# Mutating a minibinder against a Bacillaceae DUF3888 domain-containing protein

Target sequence: MLTKKLLLLFFGMSLIAGIDSAESKVSQAAVTAKPLEDLSIYFLTPYITKSVLNYYGEKSGSQWWKAKIINVKNLEQGSYYHFLVTVQVETFQGAHNPPYAKDVMTFHIKNDRITLIRYQHYKEKSSPSPRSQSRH

Starting minibinder sequence: MFSMEKLQKFLSEILERRKNGKRPPSKEEIEEIAKKYGLDGEPIDKVRKLVIPLLFYFFFKRS

The two are predicted to dock like this:
Amino acid sequence: MLTKKLLLLFFGMSLIAGIDSAESKVSQAAVTAKPLEDLSIYFLTPYITKSVLNYYGEKSGSQWWKAKIINVKNLEQGSYYHFLVTVQVETFQGAHNPPYAKDVMTFHIKNDRITLIRYQHYKEKSSPSPRSQSRH
Amino acid sequence: MFSMEKLQKFLSEILERRKNGKRPPSKEEIEEIAKKYGLDGEPIDKVRKLVIPLLFYFFFKRS
């Protein structure tokens, strides 16, 4: 009984909770268990935060939310812990103020060494319609 | 003392609590479970660095 519960824990297959987004569909093969994704982001939080602050400047007031693991590559099979992990966040300033962006970070994980090797900045669409310019 | 078995038990319990419909683990919950498995005597940053690769190992082991 208990051993079968532990097996289900590692598969994480029946428990999908939290907020769905279009990006989760694209990455489903690489990140399929939501509890495992959430836990991975929890432990990666200091590295994500440092990467965001390094990109924008530590005095910028930049923050992030809605992190997703959009790709995981295993660089070596077997017993070695060698991965490339790609994380997407949404960024904002201060109390959720613009400018907004979707930023993509690639972390190189080799055993206990975690380093940022790529940071890609995608500015959020700031003016989707003339409405925001004239009617408010 | 650090051991891979302790890390695996630590992660397994966190995943079990999360799977049972609990919200994302709080800092307090992580520290509580770390104490349970004897990991609270290690620097938090050292534990984090060892846990991260193990988490991604689980992404590939479950098939």
């Amino acid at each position: 009984m208990l051993t079968k519960k532990l097996l289900l824990l590692f598969f994480g297959m029946s428990l999908i909770a939290g907020i769905d987004s279009a990006e989760s569909k694209v990455s489903q093969a690489a990140v399929t268990a939501k509890p495992l994704e959430d836990l991975s982001i929890y432990f990666l939080t200091p590295y994500i935060t440092k990467s965001v602050l390094n990109y924008y400047g530590e005095k910028s007031g930049s923050q992030w939310w809605k992190a997703k693991i959009i790709n995981v590559k295993n660089l070596e099979q077997g017993s070695y812990y060698h991965f490339l992990v790609t994380v997407q966040v949404e960024t904002f300033q201060g109390a959720h103020n613009p400018p907004y962006a979707k930023d993509v970070m690639t972390f190189h994980i080799k055993n206990d060494r975690i380093t940022l090797i790529r940071y890609q900045h995608y500015k959020e669409k700031s003016s989707p319609s003339p409405r925001s310019q004239s009617r408010h | 003392m650090f051991s891979m078995e302790k890390l695996q038990k630590f992660l397994s319990e966190i995943l079990e609590r999360r799977k049972n419909g609990k919200r994302p683990p709080s800092k307090e919950e992580i520290e509580e479970i770390a104490k349970k498995y004897g990991l609270d005597g290690e620097p938090i940053d050292k534990v984090r660095k060892l846990v991260i690769p193990l988490l991604f190992y689980f992404f590939f082991k479950r098939s």

Binding was never measured; every structure and effect described here is a computed prediction.

## Round 1: F10V

For this binder, F10V was predicted to hinder binding relative to the starting design, which served as the reference. Phe10, in the binder's first helix, had rested against target Phe43. The mutant could not be placed reliably on the target. Valine is also hydrophobic, but may have been too short to reach that ring.

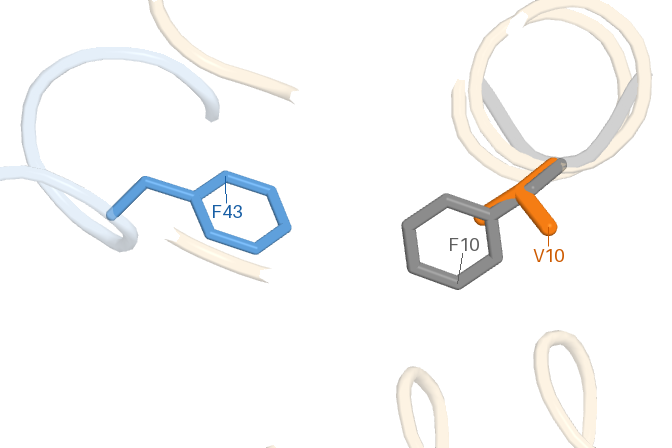
F10V overlaid on the earlier pose near target Phe43, with the old side chain gray, the new one orange and the target blue. The close-ups each come from a single predicted structure, whose polar contacts are dashed; the discussion ignores those that don't recur across predictions.

## Round 2: R48S

Predicted binding worsened with R48S. In the binder's third helix, Arg48 had lain against target Phe43 and Pro46 and hydrogen-bonded to the Phe43 backbone. The serine variant had no dependable pose. Arginine combines a long, partly nonpolar stem with a hydrogen-bonding tip, and serine probably replaced neither at that distance.

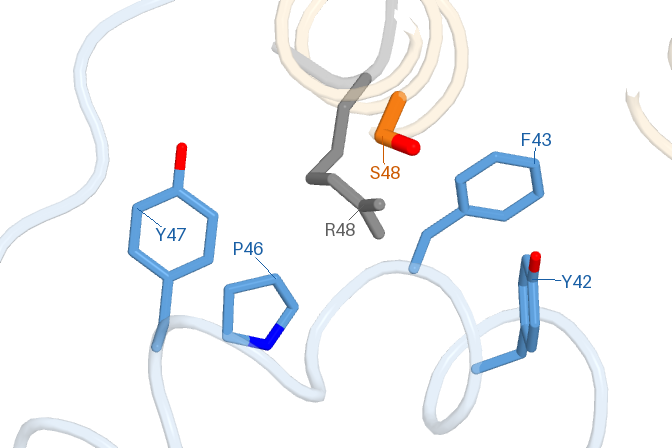
R48S superimposed on the earlier pose, with target Tyr42, Phe43, Pro46 and Tyr47.

## Round 3: P53G

The P53G mutant was classified as affinity-reducing in the predictions. Binder Pro53, in the third helix, had touched target Tyr81 and Asn111, whereas the mutant's placement was uncertain. Glycine removes the ring and frees the backbone, so lost contact and added flexibility were both plausible causes.

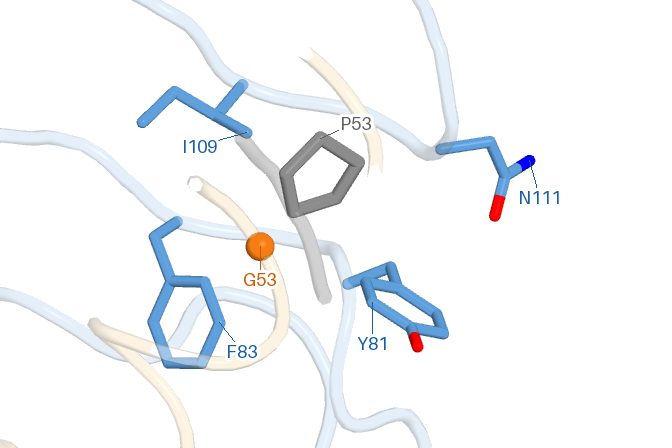
P53G beside target Tyr81, Phe83, Ile109 and Asn111.

## Round 4: I52Y

Next to the reference, the I52Y variant was predicted to bind far worse. Ile52, on the binder's third helix, had nestled among target Phe43, Leu44, Tyr47, Ile109 and Ile114. No convincing complex emerged with tyrosine, whose bulky ring and polar hydroxyl probably fitted this hydrophobic pocket poorly.

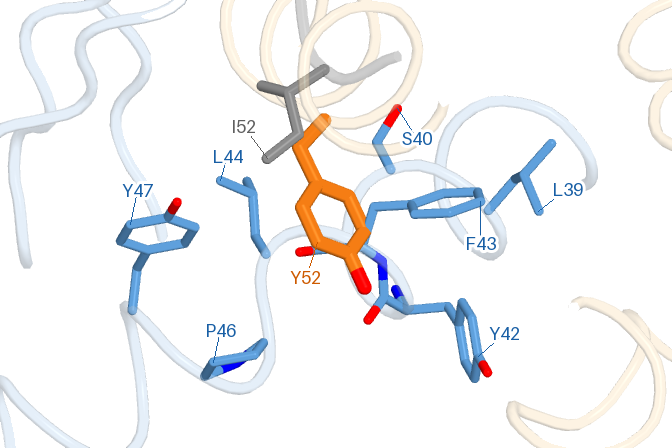
I52Y laid onto the earlier pose, near target Phe43, Leu44 and Tyr47.

## Round 5: K19L

K19L was predicted to be roughly binding-neutral. Lys19, in the binder's first helix, had no consistent partner on the target. In a shifted pose, leucine met target Val26, Ala29 and Ala30, and binder Phe59 reached target Val72. The added nonpolar contacts brought no clear benefit, and the reference was kept.

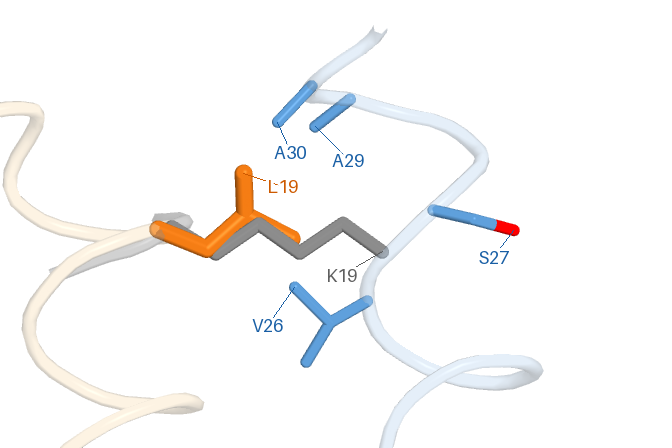
K19L with target Val26, Ser27, Ala29 and Ala30, the old binder overlaid on the new pose.

## Round 6: I52S

With I52S, modelled binding worsened sharply. Serine replaced the binder side chain that had filled the pocket around target Phe43, Leu44 and Ile109, and the resulting pose was unreliable. A small polar residue would leave this space largely empty. Together with I52Y, this suggested a need for both suitable size and nonpolar character.

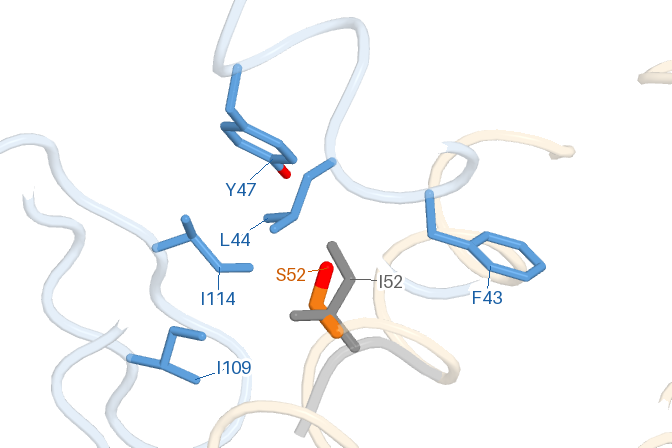
I52S on the earlier pose, among target Phe43, Leu44, Tyr47, Ile109 and Ile114.

## Round 7: F56Y

The predictions classed F56Y as affinity-reducing. Phe56, in the binder's third helix, had been surrounded by target Ser40, Leu44, Ile69, Val72, Phe83, Val85 and Ile109. Adding just a hydroxyl left the binding mode uncertain. The mostly hydrocarbon pocket may have lacked the room, or a suitable hydrogen-bond partner, for that group.

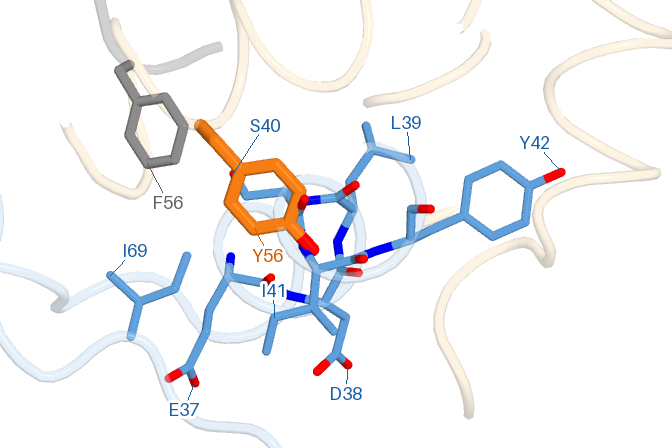
F56Y superimposed on the earlier pose, near target Leu39, Ser40 and Ile69.

## Round 8: L55Y

Compared with the reference, the L55Y variant was expected to bind less well. Binder Leu55, also in the third helix, had sat against Leu39 and Phe43 on a target helix. The mutant lacked a trustworthy pose, perhaps because a rigid, larger ring could not fit where leucine had.

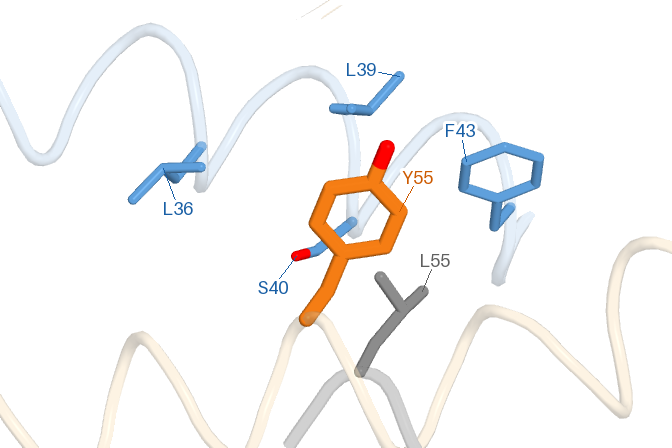
L55Y beside target Leu36, Leu39, Ser40 and Phe43.

## Round 9: R62Y

For this binder, R62Y was essentially neutral for predicted binding. Arg62, at the end of the binder's third helix, had made no lasting target contact, and tyrosine only grazed target Leu36. As the pose moved, binder Pro53 traded target Asn111 for Ile109, and binder Phe59 gained target Val72. The mutation was not retained.

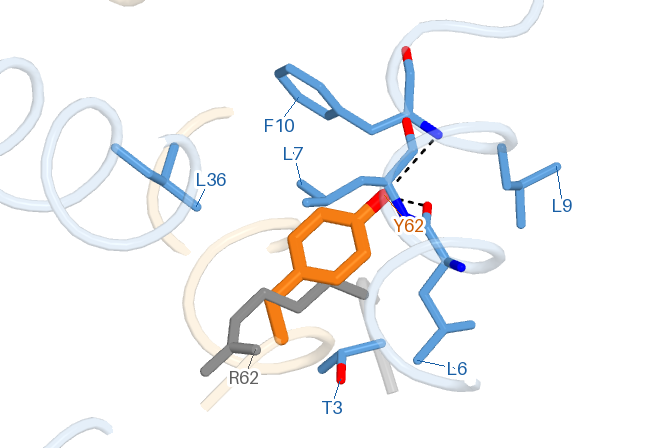
R62Y near target Leu6, Leu7, Phe10 and Leu36, with the old binder laid onto the new pose.

## Round 10: R62G

Predicted binding held about level with R62G. The pose shifted, but neither arginine nor glycine at this binder position engaged the target consistently. Tolerance of both tyrosine and glycine suggested that the side chain contributed little, and the reference stood.

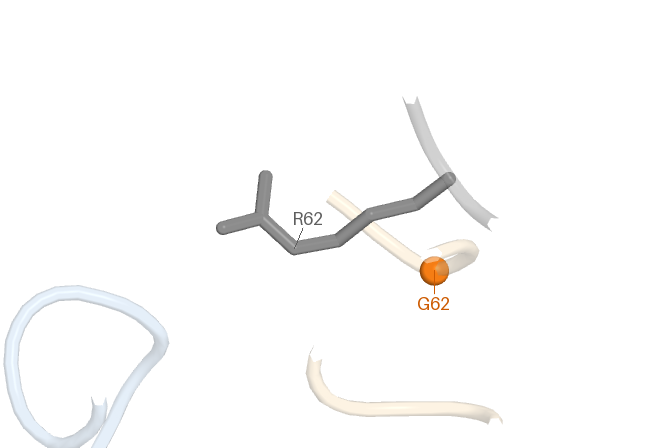
R62G with the old binder overlaid on the new pose and no target residue close enough to draw.

## Round 11: P53D

The P53D mutant fell into the affinity-reducing class, as modelled. With aspartate replacing the binder proline beside target Tyr81 and Asn111, no reliable arrangement was found. A charge may have been unwelcome there, but glycine had also fared worse, making loss of proline's ring and backbone restraint the simpler explanation.

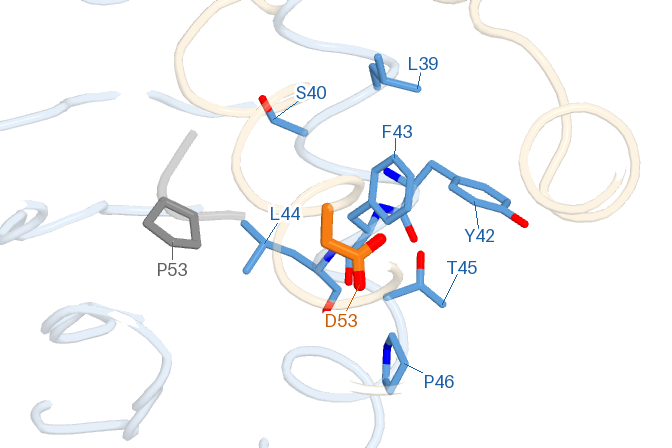
P53D laid onto the earlier pose, near target Tyr42, Phe43, Leu44 and Pro46.

## Round 12: I30V

The I30V variant was predicted to bind about as well as the reference, and was not kept. Ile30, in the binder's second helix, had touched target Tyr42; the shorter valine had no steady partner. The pose moved, and binder Lys49 lost target Ile114. Both contacts therefore appeared dispensable in this design.

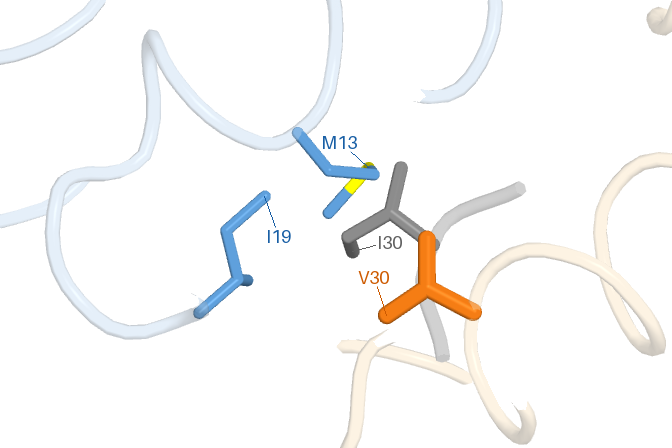
I30V near target Met13 and Ile19, with the old binder superimposed on the new pose.

## Round 13: F2P

F2P was predicted to help binding, and the variant became the reference. Neither residue at this position in the binder's N-terminal loop made a stable target contact. In the altered pose, binder Met4 met target Tyr81, while binder Arg18 left target Pro35. Proline may have influenced the start of the first helix, but the contacts did not clearly explain the gain.

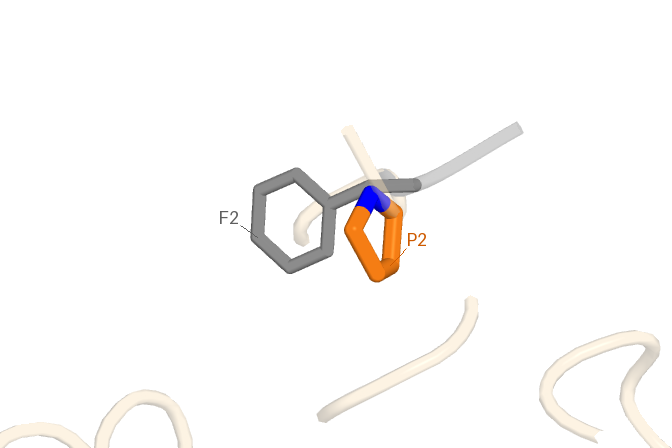
F2P with the old binder laid onto the new pose and no target residue near enough to show.

## Round 14: P24Y

Modelled binding improved with P24Y, which joined F2P in the reference. Pro24, in the loop after the binder's first helix, had not engaged the target consistently. Tyrosine lay against target Asp38 and Tyr42, plausibly because its broad ring could cover surface that proline could not reach.

The pose also shifted. Binder Arg23 took over the salt bridge to target Asp38 from binder Arg18, though it came close to the like-charged target Lys34. Binder Pro25 settled against target Leu39, and binder Arg48 lost its hydrogen bond to the target's Phe43 backbone. The benefit may thus have extended beyond the ring itself.

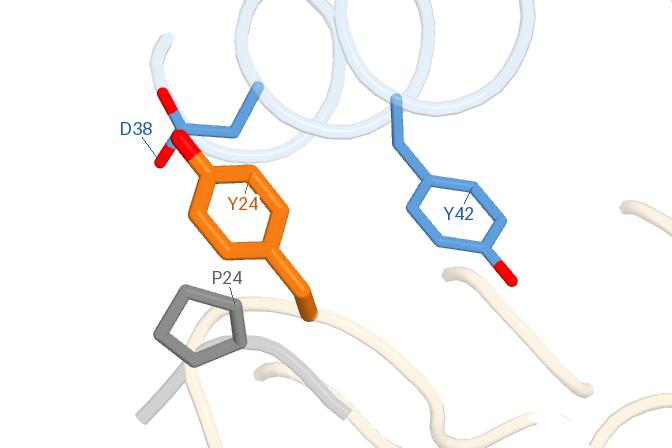
P24Y beside target Asp38 and Tyr42.

## Round 15: F56H

The predictions classified F56H as strongly affinity-reducing. Binder Phe56 had filled the pocket lined by target residues including Leu44, Val72, Phe83 and Val85, and the histidine variant could not be positioned with confidence. Histidine is aromatic but smaller and more polar. As with F56Y, the result suggested that this pocket preferred a purely hydrocarbon ring.

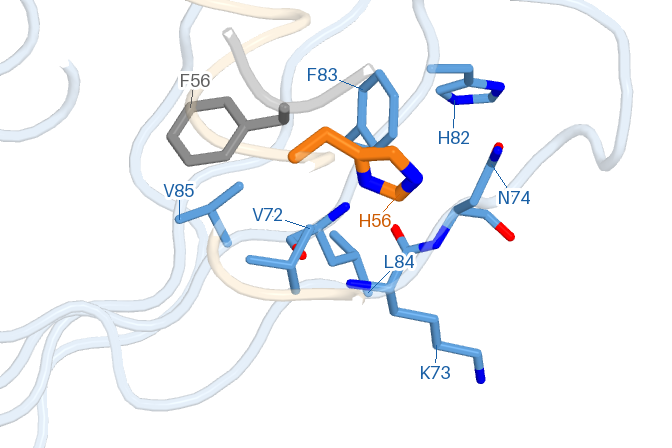
F56H overlaid on the earlier pose, near target Val72, Asn74, Phe83 and Val85.

## Round 16: R23Y

Next to the reference, the R23Y variant was computed to bind worse. Arg23, in the binder loop, had lain against target Asp38 and formed a salt bridge with it; tyrosine found no regular partner. That ion pair apparently outweighed any repulsion from target Lys34.

In the shifted pose, binder Arg48 exchanged its earlier interactions with target Tyr42 for hydrogen bonds to the Tyr42 and Phe43 backbone and contact with Pro46. Binder Leu50 lost target Asp112.

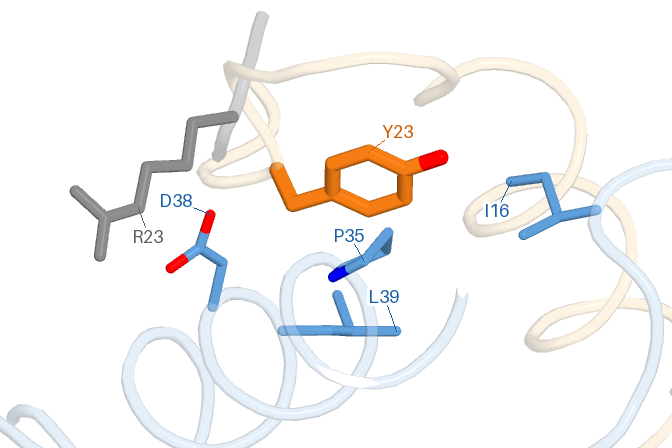
R23Y near target Pro35, Asp38 and Leu39, with the old binder laid onto the new pose.

## Round 17: F59L

For this binder, F59L was predicted to help binding, and it was carried forward with F2P and P24Y. Phe59, in the binder's third helix, had touched target Leu36, Glu37 and Val72; leucine kept Leu36 and Glu37. The pose adjusted so that binder Phe10 met target Phe43, binder Arg48 switched to hydrogen bonds with the target's Tyr42 and Phe43 backbone, and binder Leu50 left target Asp112.

The smaller side chain may have let the helix seat better. A similar Arg48 rearrangement had accompanied R23Y, so it alone did not account for the gain.

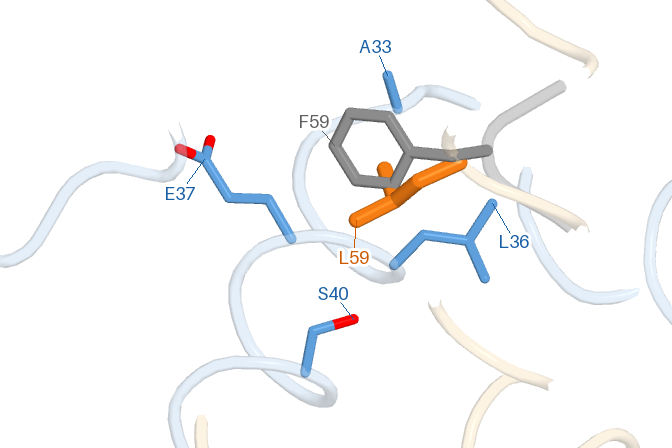
F59L with target Ala33, Leu36, Glu37 and Ser40, the old binder overlaid on the new pose.

## Round 18: K46M

Predicted binding worsened greatly with K46M, and the reference was kept. Lys46, in the binder's third helix, had no persistent target contact, yet the methionine variant had no credible pose. The contacts did not explain this. The positive charge may have supported the binder's fold or its longer-range attraction to the target.

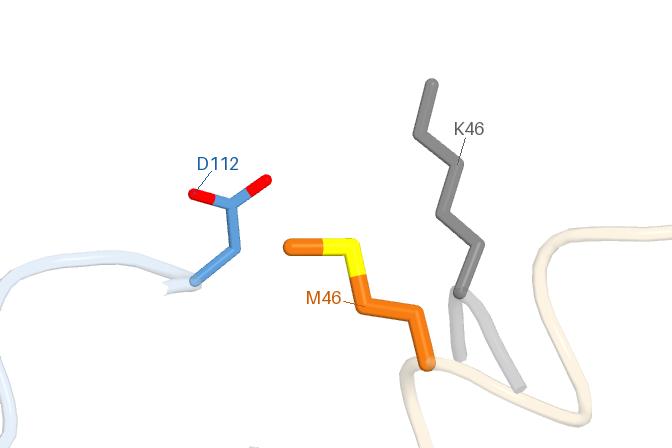
K46M superimposed on the earlier pose, near target Asp112.

## The resulting design

The best design combined F2P, P24Y and F59L. It was predicted to bind far better than the starting design, with a confidently modelled interface.

Its sequence was: MPSMEKLQKFLSEILERRKNGKRYPSKEEIEEIAKKYGLDGEPIDKVRKLVIPLLFYFLFKRS

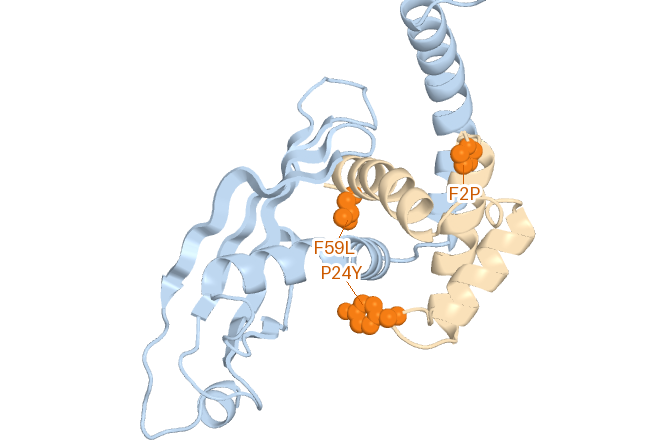
The whole final complex, with the target pale blue, the binder pale orange and the side chains changed from the start as orange spheres.

## What this target wants from a binder

The predictions favored a closely fitted hydrophobic core on the binder's third helix. Binder position 52 suited a medium-sized aliphatic side chain, isoleucine, against target Phe43, Leu44, Tyr47, Ile109 and Ile114. Position 56 suited phenylalanine in the adjoining pocket around target Val72, Phe83 and Val85. Around this core, the models preferred binder Phe10 and Leu55 against target Phe43, Pro53 against target Tyr81, and leucine over phenylalanine at position 59, beside target Leu36.

At the rim, the predictions favored binder Arg48 reaching the target's Tyr42 and Phe43 backbone, Arg23 pairing with target Asp38, and Tyr24 covering target Asp38 and Tyr42. They also favored binder Pro2 and Lys46, although neither had a steady target contact. Binder positions 19, 30 and 62 tolerated the substitutions tried.

The predictions argued against polar or ill-sized side chains at binder positions 52 and 56, added bulk at 55, shorter residues at 10 and 48, and replacement of Pro53, Arg23 or Lys46.